# A nanobody against an Hpt domain-containing protein from Blautia

Target sequence, possibly one domain of the full protein: MNLAECYGEMGADYQGTMQRLCSEKLIERIVLKFLEDPSFGQLQEGLEMHNHQQAFQAAHTLKGISQNLGFTKLGEASAELTDSLRKALDSTAYVQFEQVKSEYTTAIRTIEKYREGK

Starting nanobody: QVQLQESGGGLEQAGDSLRLSCAASGLISGNAIIGWFRQAPGKEREFVAYIRGITDGTYYTNSVKGRFTISRDNAKNTVYLQMNSLKPEDTAVYYCARRKPGVSGVGAEDFDYWGQGTQVTVSS

Modelled complex:
């Protein structure tokens, strides 16, 4: 599948991302690099260790990366979690994390499929 | 602290099959990448395969594609390497390790928490 189809499969905004970044080669490079971005792992670890600062910083970083890449669903889930973590590390954050994990898993799986089909 | 331990090595004939296990203990996040490496006598450790925990996505070095399958069992916190159609050149000590967060390579320097290794010997 091509890059536009990869975005379509994950429900992401390819057109908006292309308008912002103006280069399919740049988008592809950043999308493949996202596979190795540590933010989700740092978020998960922060929550498991009850490290509020680490969890907040990681969620905020994941939100920013997701928005820049046009990963609409992951960006929205990450933004909601970031807003909650800005206030407190409590049960709301742990519930919201499950949606972030679901959207992250979908994104990574789709990008892996794209990479293997190249 | 994370600890990895390999098992299942042995002496096989060319064409045989063998399954290696990598048991993990300690904190391993679901997005971790666990890989297998091998080291033949007098050579450096070389990458064989990895699996990404969160997706079960796999990646293989060319010399083992179609012959080796990496898989995992979340309930047992264990990663497997199924080795089919074994060749004498597969003779090595096999190690499992975790890829460091934030790296994209498959070199030995990109992995940590190495197990002790398990010997696989394939005779012709």
């Amino acid at each position: 599948m091509n890059l536009a189809e990869c975005y379509g499969e994950m429900g992401a905004d390819y057109q908006g991302t292309m308008q912002r970044l103006c280069s399919e080669k740049l988008i592809e490079r950043i999308v493949l690099k996202f596979l190795e971005d540590p933010s989700f792992g740092q978020l998960q670890e922060g929550l498991e260790m009850h490290n509020h600062q680490q969890a907040f910083q990681a969620a905020h970083t994941l939100k920013g990366i997701s928005q820049n890449l046009g990963f609409t669903k992951l960006g929205e889930a990450s933004a909601e979690l970031t807003d909650s973590l800005r206030k407190a590390l409590d049960s709301t954050a742990y519930v919201q994390f499950e949606q972030v994990k679901s959207e992250y898993t979908t994104a990574i799986r789709t990008i892996e499929k794209y990479r293997e089909g190249k | 602290q994370v600890q990895l331990q390999e098992s299942g090595g042995g002496l096989e004939q060319a064409g045989d099959s063998l399954r290696l296990s990598c048991a993990a203990s300690g904190l391993i996040s679901g997005n971790a990448i666990i890989g297998w490496f091998r080291q033949a006598p007098g050579k450096e450790r070389e990458f064989v395969a990895y699996i990404r925990g969160i997706t079960d996505g796999t990646y293989y070095t060319n010399s083992v594609k179609g012959r080796f399958t990496i898989s995992r069992d979340n309930a047992k916190n264990t990663v497997y390497l199924q080795m089919n159609s074994l060749k004498p050149e597969d003779t090595a000590v096999y190690y499992c390790a975790r890829r460091k967060p934030g790296v994209s390579g498959v070199g030995a320097e990109d992995f940590d928490y190495w197990g002790q290794g398990t010997q696989v010997t394939v005779s012709s």

The site is a helical surface of the target, with one stretch running from L35 to M49 and another from K101 to E116. It mixes hydrophobic side chains, such as F40 and I108, with many charged ones. The nanobody meets it with its three binding loops, CDR1, CDR2 and CDR3. Residues are numbered sequentially along each chain, without an antibody numbering scheme.

Every structure and outcome here is computed, and none has been tested at the bench. Each round edits the nanobody and compares the result with the template, the best design so far.

## CDR1 and its companion loops

Round 1. What happens with R52Y in CDR2 and V103H in CDR3?

Prediction: Binding is predicted to be far weaker, and the variant has no dependable pose. In the template, R52 forms salt bridges with target E36 and E112 and hydrogen-bonds to the backbone of L35, while V103 only grazes E36. Losing the arginine seems the likelier cause, but this round cannot separate the edits.

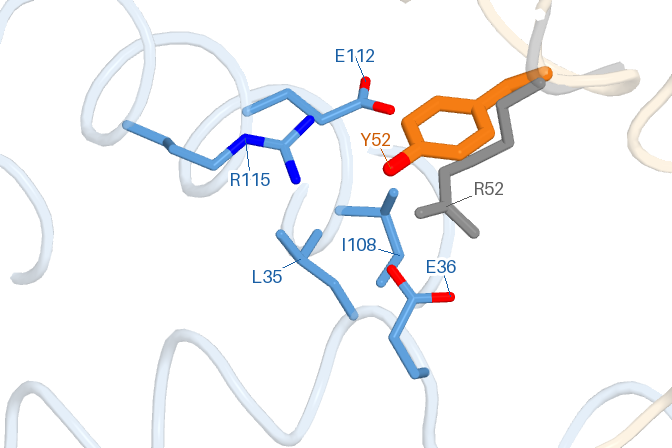
R52Y, with the variant laid onto the earlier pose near target L35, E36 and E112; close-ups show old side chains in gray, new ones in orange and target residues in blue. In every panel, a dashed line is a polar contact in that particular model; the description keeps to bonds found in a majority of the models.

Round 2. How does CDR1 respond to G30D and A32V?

Prediction: The modelled interaction gets stronger, and both edits enter the template. D30 keeps glycine's backbone hydrogen bond to target Q44, adds another hydrogen bond and packing there, and forms a salt bridge with K101. Position 32 makes no lasting target contact as either residue. The aspartate looks responsible, though it is not tested alone here.

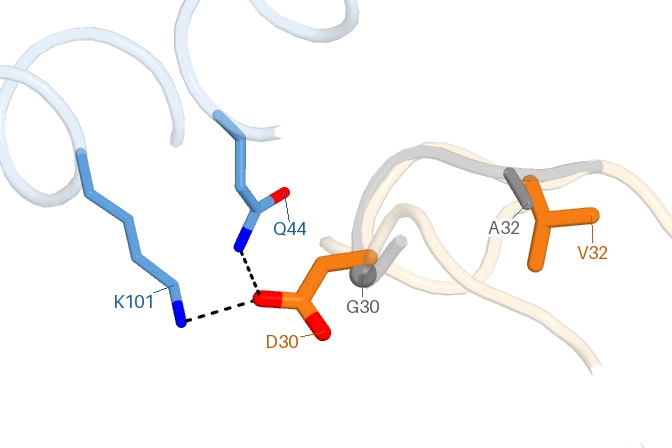
G30D and A32V, with target Q44 and K101.

Round 3. What about S29L and N31Y, also in CDR1?

Prediction: The pair scores far below the template, with no reliable placement on the target. S29 only brushes target G41 and Q44, whereas N31 rests against Y104 and hydrogen-bonds to it. A large ring may not fit where the asparagine sits, although the leucine could also contribute.

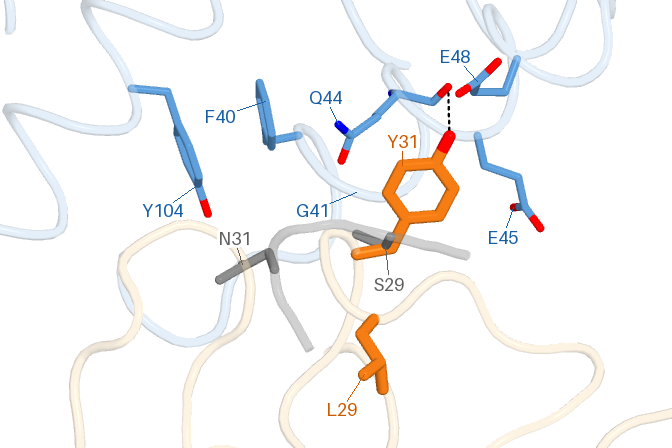
N31Y and S29L, with target residues including F40, G41, Q44 and Y104.

Round 4. What does G57Y do in CDR2?

Prediction: It is predicted to stabilize the complex and is carried forward. Glycine hardly reaches target E112, but tyrosine lies against it and hydrogen-bonds to E116, plausibly extending the interface along that helix. Elsewhere, binder I28 gains contact with target M49, and binder G102 forms a backbone-to-backbone hydrogen bond with target E36.

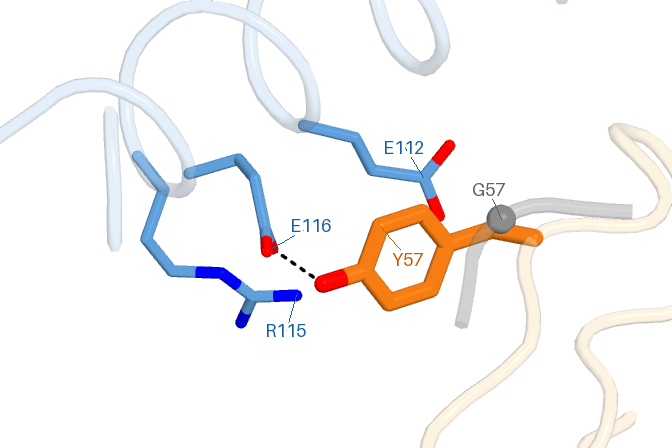
G57Y, with target E112, R115 and E116.

Round 5. What follows from D30G, which restores the CDR1 glycine?

Prediction: The variant scores about level with the template, which keeps D30. The hydrogen bonds to target Q44 and the salt bridge to K101 disappear, and binder I28 leaves target E45, E48 and M49. Binder N31 gains a hydrogen bond to the backbone of target L35, which may compensate. The aspartate is thus dispensable in this setting, a reason for caution about crediting it with the gain in round 2.

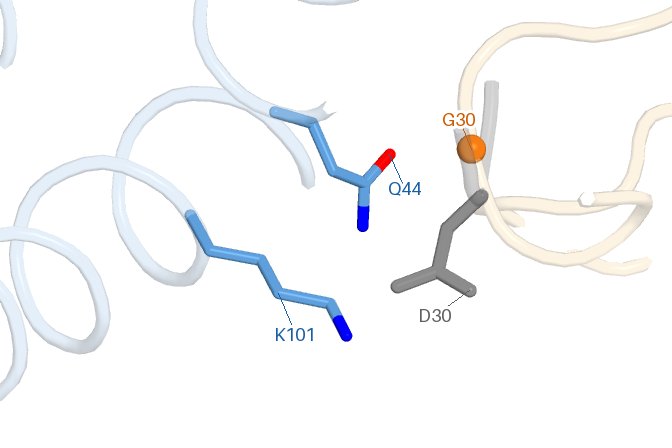
D30G, with target Q44 and K101.

Round 6. How do I28T and N31K fare together in CDR1?

Prediction: The modelled interaction gets much weaker, leaving the pose uncertain. I28 normally leans on target E45, E48 and M49, and N31 nestles against F40 and Y104, hydrogen-bonding to the latter. Threonine offers less hydrophobic surface, and lysine is long and positively charged. Either could be the trouble.

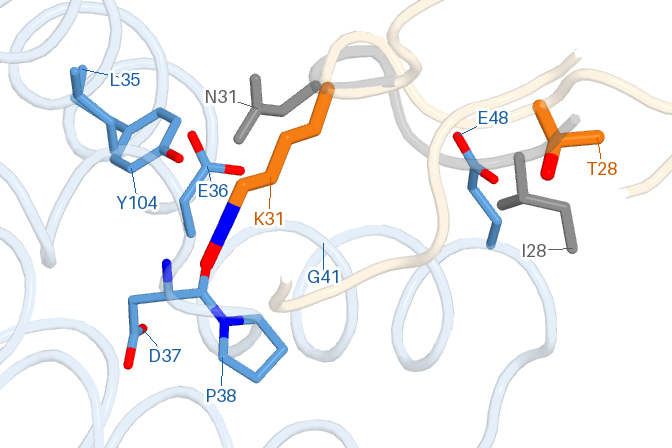
N31K and I28T, with target residues including L35, E36, E48 and Y104.

## CDR2, the target's C-terminal helix and nearby CDR1

Round 7. What is the effect of Y57P in CDR2?

Prediction: Predicted binding is far weaker, and no convincing pose emerges. Proline cannot reproduce tyrosine's packing on target E112 or its hydrogen bond to E116. Since the earlier designs dock with glycine here, proline's rigid backbone probably does additional harm to the loop.

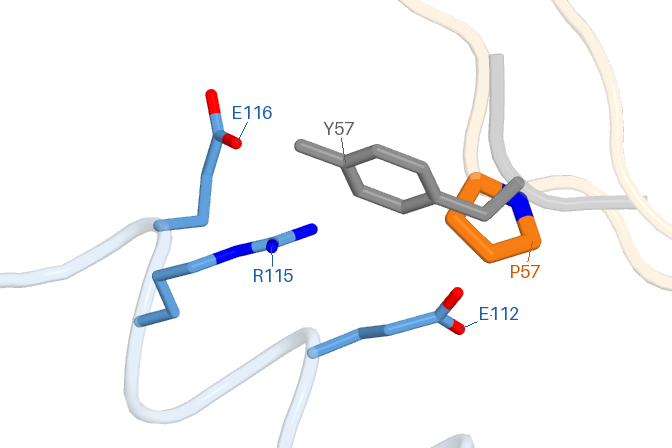
Y57P, with the variant laid onto the earlier pose beside target E112, R115 and E116.

Round 8. And I54K, in the same loop?

Prediction: This edit is predicted to destabilize the complex greatly, and its placement becomes unreliable. I54 sits against target F40, Y104 and T105, a largely nonpolar patch. Lysine would bring a charge that is costly to shield from water, close to the target's own K101.

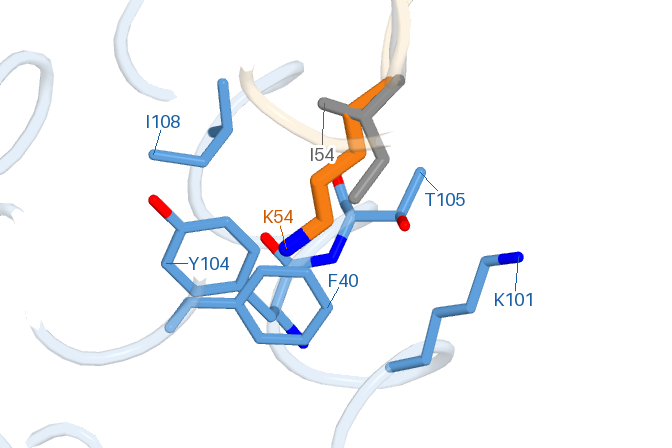
I54K, with the variant laid onto the earlier pose among target F40, K101, Y104, T105 and I108.

Round 9. Back in CDR1, what does S29Y do?

Prediction: Predicted binding is essentially unchanged, so serine stays. S29 touches target G41; tyrosine touches both G41 and Q44, while binder D30 loses its packing on Q44. One contact seems to be traded for another. The room for a ring here also points toward N31Y as the problem in round 3, without proving it.

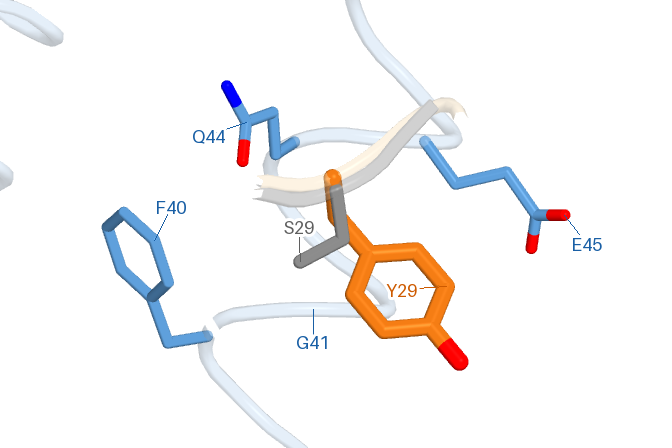
S29Y, with target F40, G41, Q44 and E45.

Round 10. Where does T55Y in CDR2 leave the design?

Prediction: It scores far below the template and lacks a trustworthy pose. T55 fits against target I108, R109 and E112 and hydrogen-bonds to E112. Tyrosine also has a hydroxyl, but carries it at the end of a bulky ring, probably too far out for this close fit.

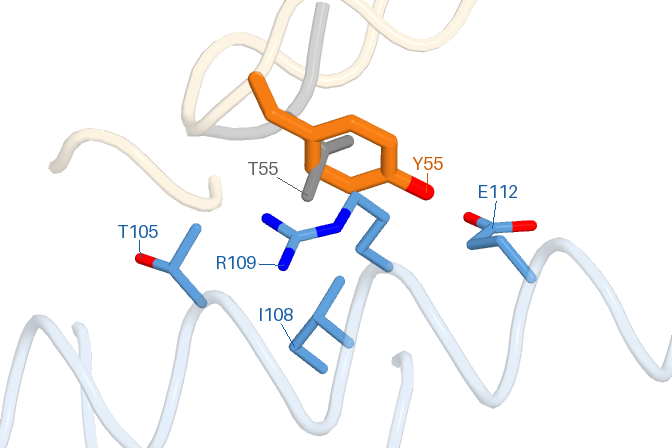
T55Y, with target T105, I108, R109 and E112.

Round 11. How does Y57R in CDR2 compare?

Prediction: The modelled interaction gets weaker, and the template keeps tyrosine. Arginine preserves contact with target E112, packs against E116 and replaces the hydrogen bond there with a salt bridge. Binder R52, however, loses contact with target I108. An exposed salt bridge may be worth less than a well-seated ring, though the contacts do not settle this.

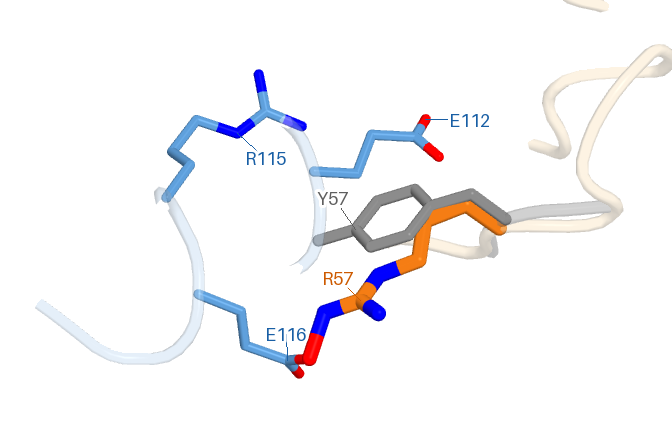
Y57R, with target E112, R115 and E116.

Round 12. What happens with R52H in CDR2?

Prediction: On its own, this edit makes predicted binding far weaker, with no settled pose. R52 links the two stretches of the site, reaching target E36 and the L35 backbone on one side and I108 and E112 on the other. Histidine is shorter and mostly uncharged at neutral pH, so it presumably cannot do the same.

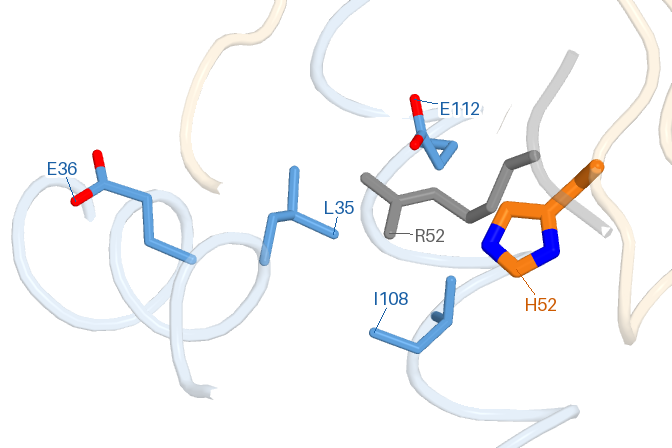
R52H, with target L35, E36, I108 and E112.

## The loops around target E36 and Y104

Round 13. What comes of G53L in CDR2 with G102R in CDR3?

Prediction: Together they score above the template, and both are kept. Position 53 has no persistent target contact before or after. R102 retains glycine's backbone hydrogen bond with target E36 and adds packing against P38. That added surface may help, or leucine may steady CDR2; neither edit is tested separately.

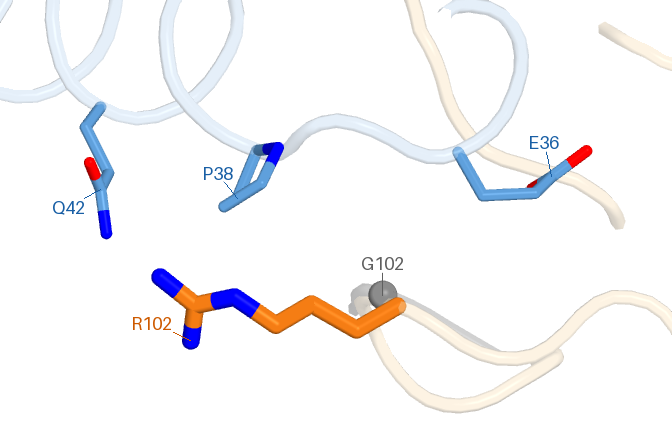
G102R, with target E36, P38 and Q42.

Round 14. What does N31D do in CDR1?

Prediction: The modelled interaction gets stronger, and D31 joins the template. Aspartate has nearly the shape of asparagine, keeps the packing and hydrogen bond with target Y104, and also touches F40. Its charge may make it a better acceptor for the tyrosine hydroxyl.

The gain could also come from shifts elsewhere. Binder D30 now packs against target K101, and binder S104 against target E36. Binder R52 gives up its salt bridge with target E36 but escapes the nearby positive charge of target R115.

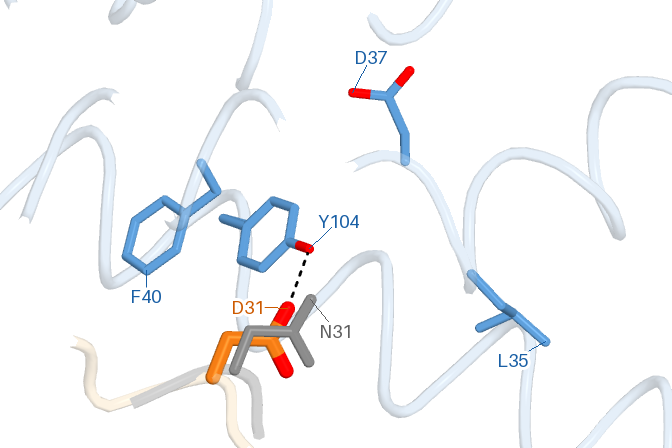
N31D, with target L35, D37, F40 and Y104.

Round 15. How about D31L in CDR1 with T55E in CDR2?

Prediction: The pair is predicted to destabilize the complex severely, and no pose is dependable. Leucine cannot make the hydrogen bond from D31 to target Y104. Glutamate replaces the threonine that hydrogen-bonds to target E112, and would put two negative charges close together. Either edit could account for the loss.

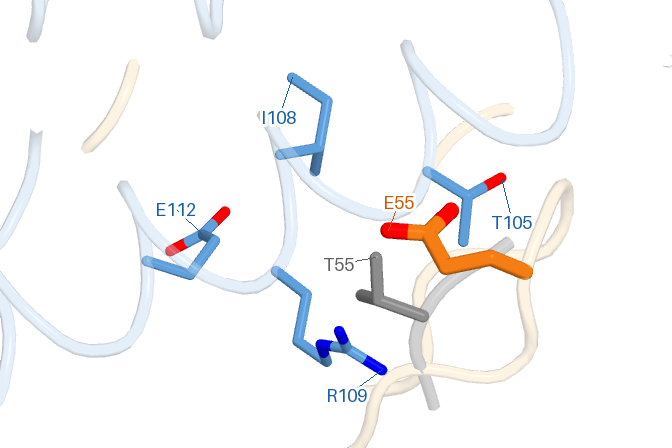
T55E, with target T105, I108, R109 and E112.

Round 16. What does D31V do by itself in CDR1?

Prediction: The variant scores far below the template. Valine makes no lasting target contact, where aspartate meets F40 and Y104. Binder I28 also loses target E45 and E48, and binder D30 loses its backbone hydrogen bond to target Q44. Despite its aromatic neighbours, position 31 appears to need a small polar side chain to seat CDR1.

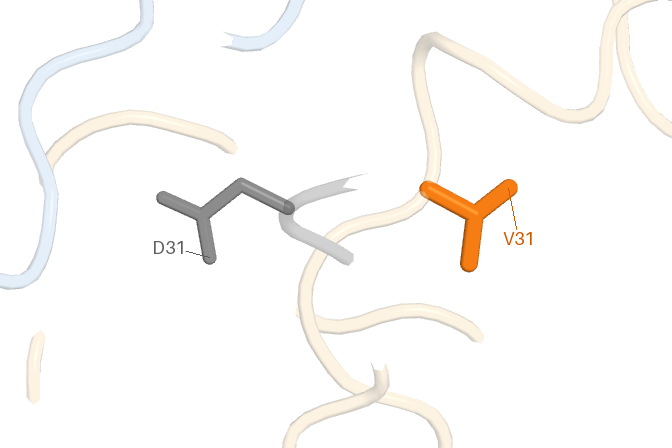
D31V, with the old binder laid onto the new pose and no target residue close enough to be drawn.

Round 17. What happens when R52Y in CDR2 is made alone?

Prediction: Predicted binding is far weaker, and the variant cannot be placed with confidence. In this template, R52 hydrogen-bonds to the backbone of target L35, lies against I108 and forms a salt bridge with E112. Tyrosine lacks the charge and flexible reach that probably allow this combination. The edit is damaging even without V103H.

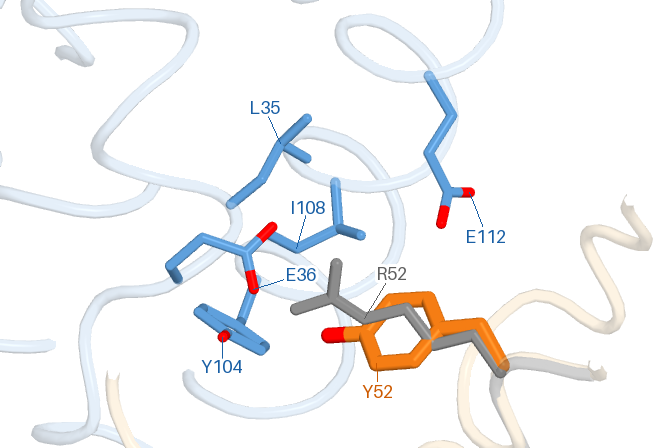
R52Y, with the variant laid onto the earlier pose near target L35, E36, Y104, I108 and E112.

## The complex as a whole

The best design comes from round 14 and carries G30D, N31D, A32V, G53L, G57Y and G102R. It scores far above the starting nanobody, and its interface is predicted with confidence.

Final sequence: QVQLQESGGGLEQAGDSLRLSCAASGLISDDVIIGWFRQAPGKEREFVAYIRLITDYTYYTNSVKGRFTISRDNAKNTVYLQMNSLKPEDTAVYYCARRKPRVSGVGAEDFDYWGQGTQVTVSS

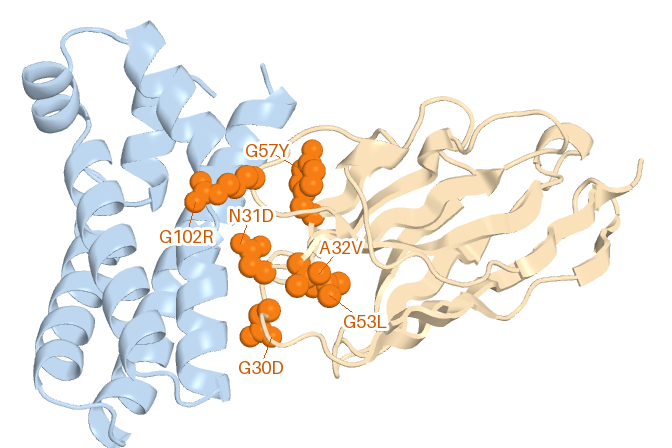
The whole final complex, with the target pale blue, the binder pale orange and side chains that differ from the start as orange spheres.

## What this target wants from a binder

In CDR2, the predictions favor a long, positive arginine at 52 between target L35 and E112, a hydrophobic isoleucine at 54 against F40 and Y104, and a compact threonine at 55 hydrogen-bonding to E112. At 57, tyrosine along target E112 and E116 does better than glycine, arginine or proline.

In CDR1, they favor a small hydrogen-bonding residue at 31 facing target Y104, with aspartate ahead of asparagine. Positions 29 and 30 are more forgiving. In CDR3, the best design meets target E36 through the charge of R99, the backbone of R102 and the packing of S104. V32, L53 and R102 arrive only in paired edits, so their individual worth is unknown.

The predictions argue against tyrosine or histidine at 52, lysine at 54, a bulky ring at 55, proline at 57 and valine at 31. They favor preserving this closely fitted core and adding contact at its edges, without assuming that every new salt bridge helps.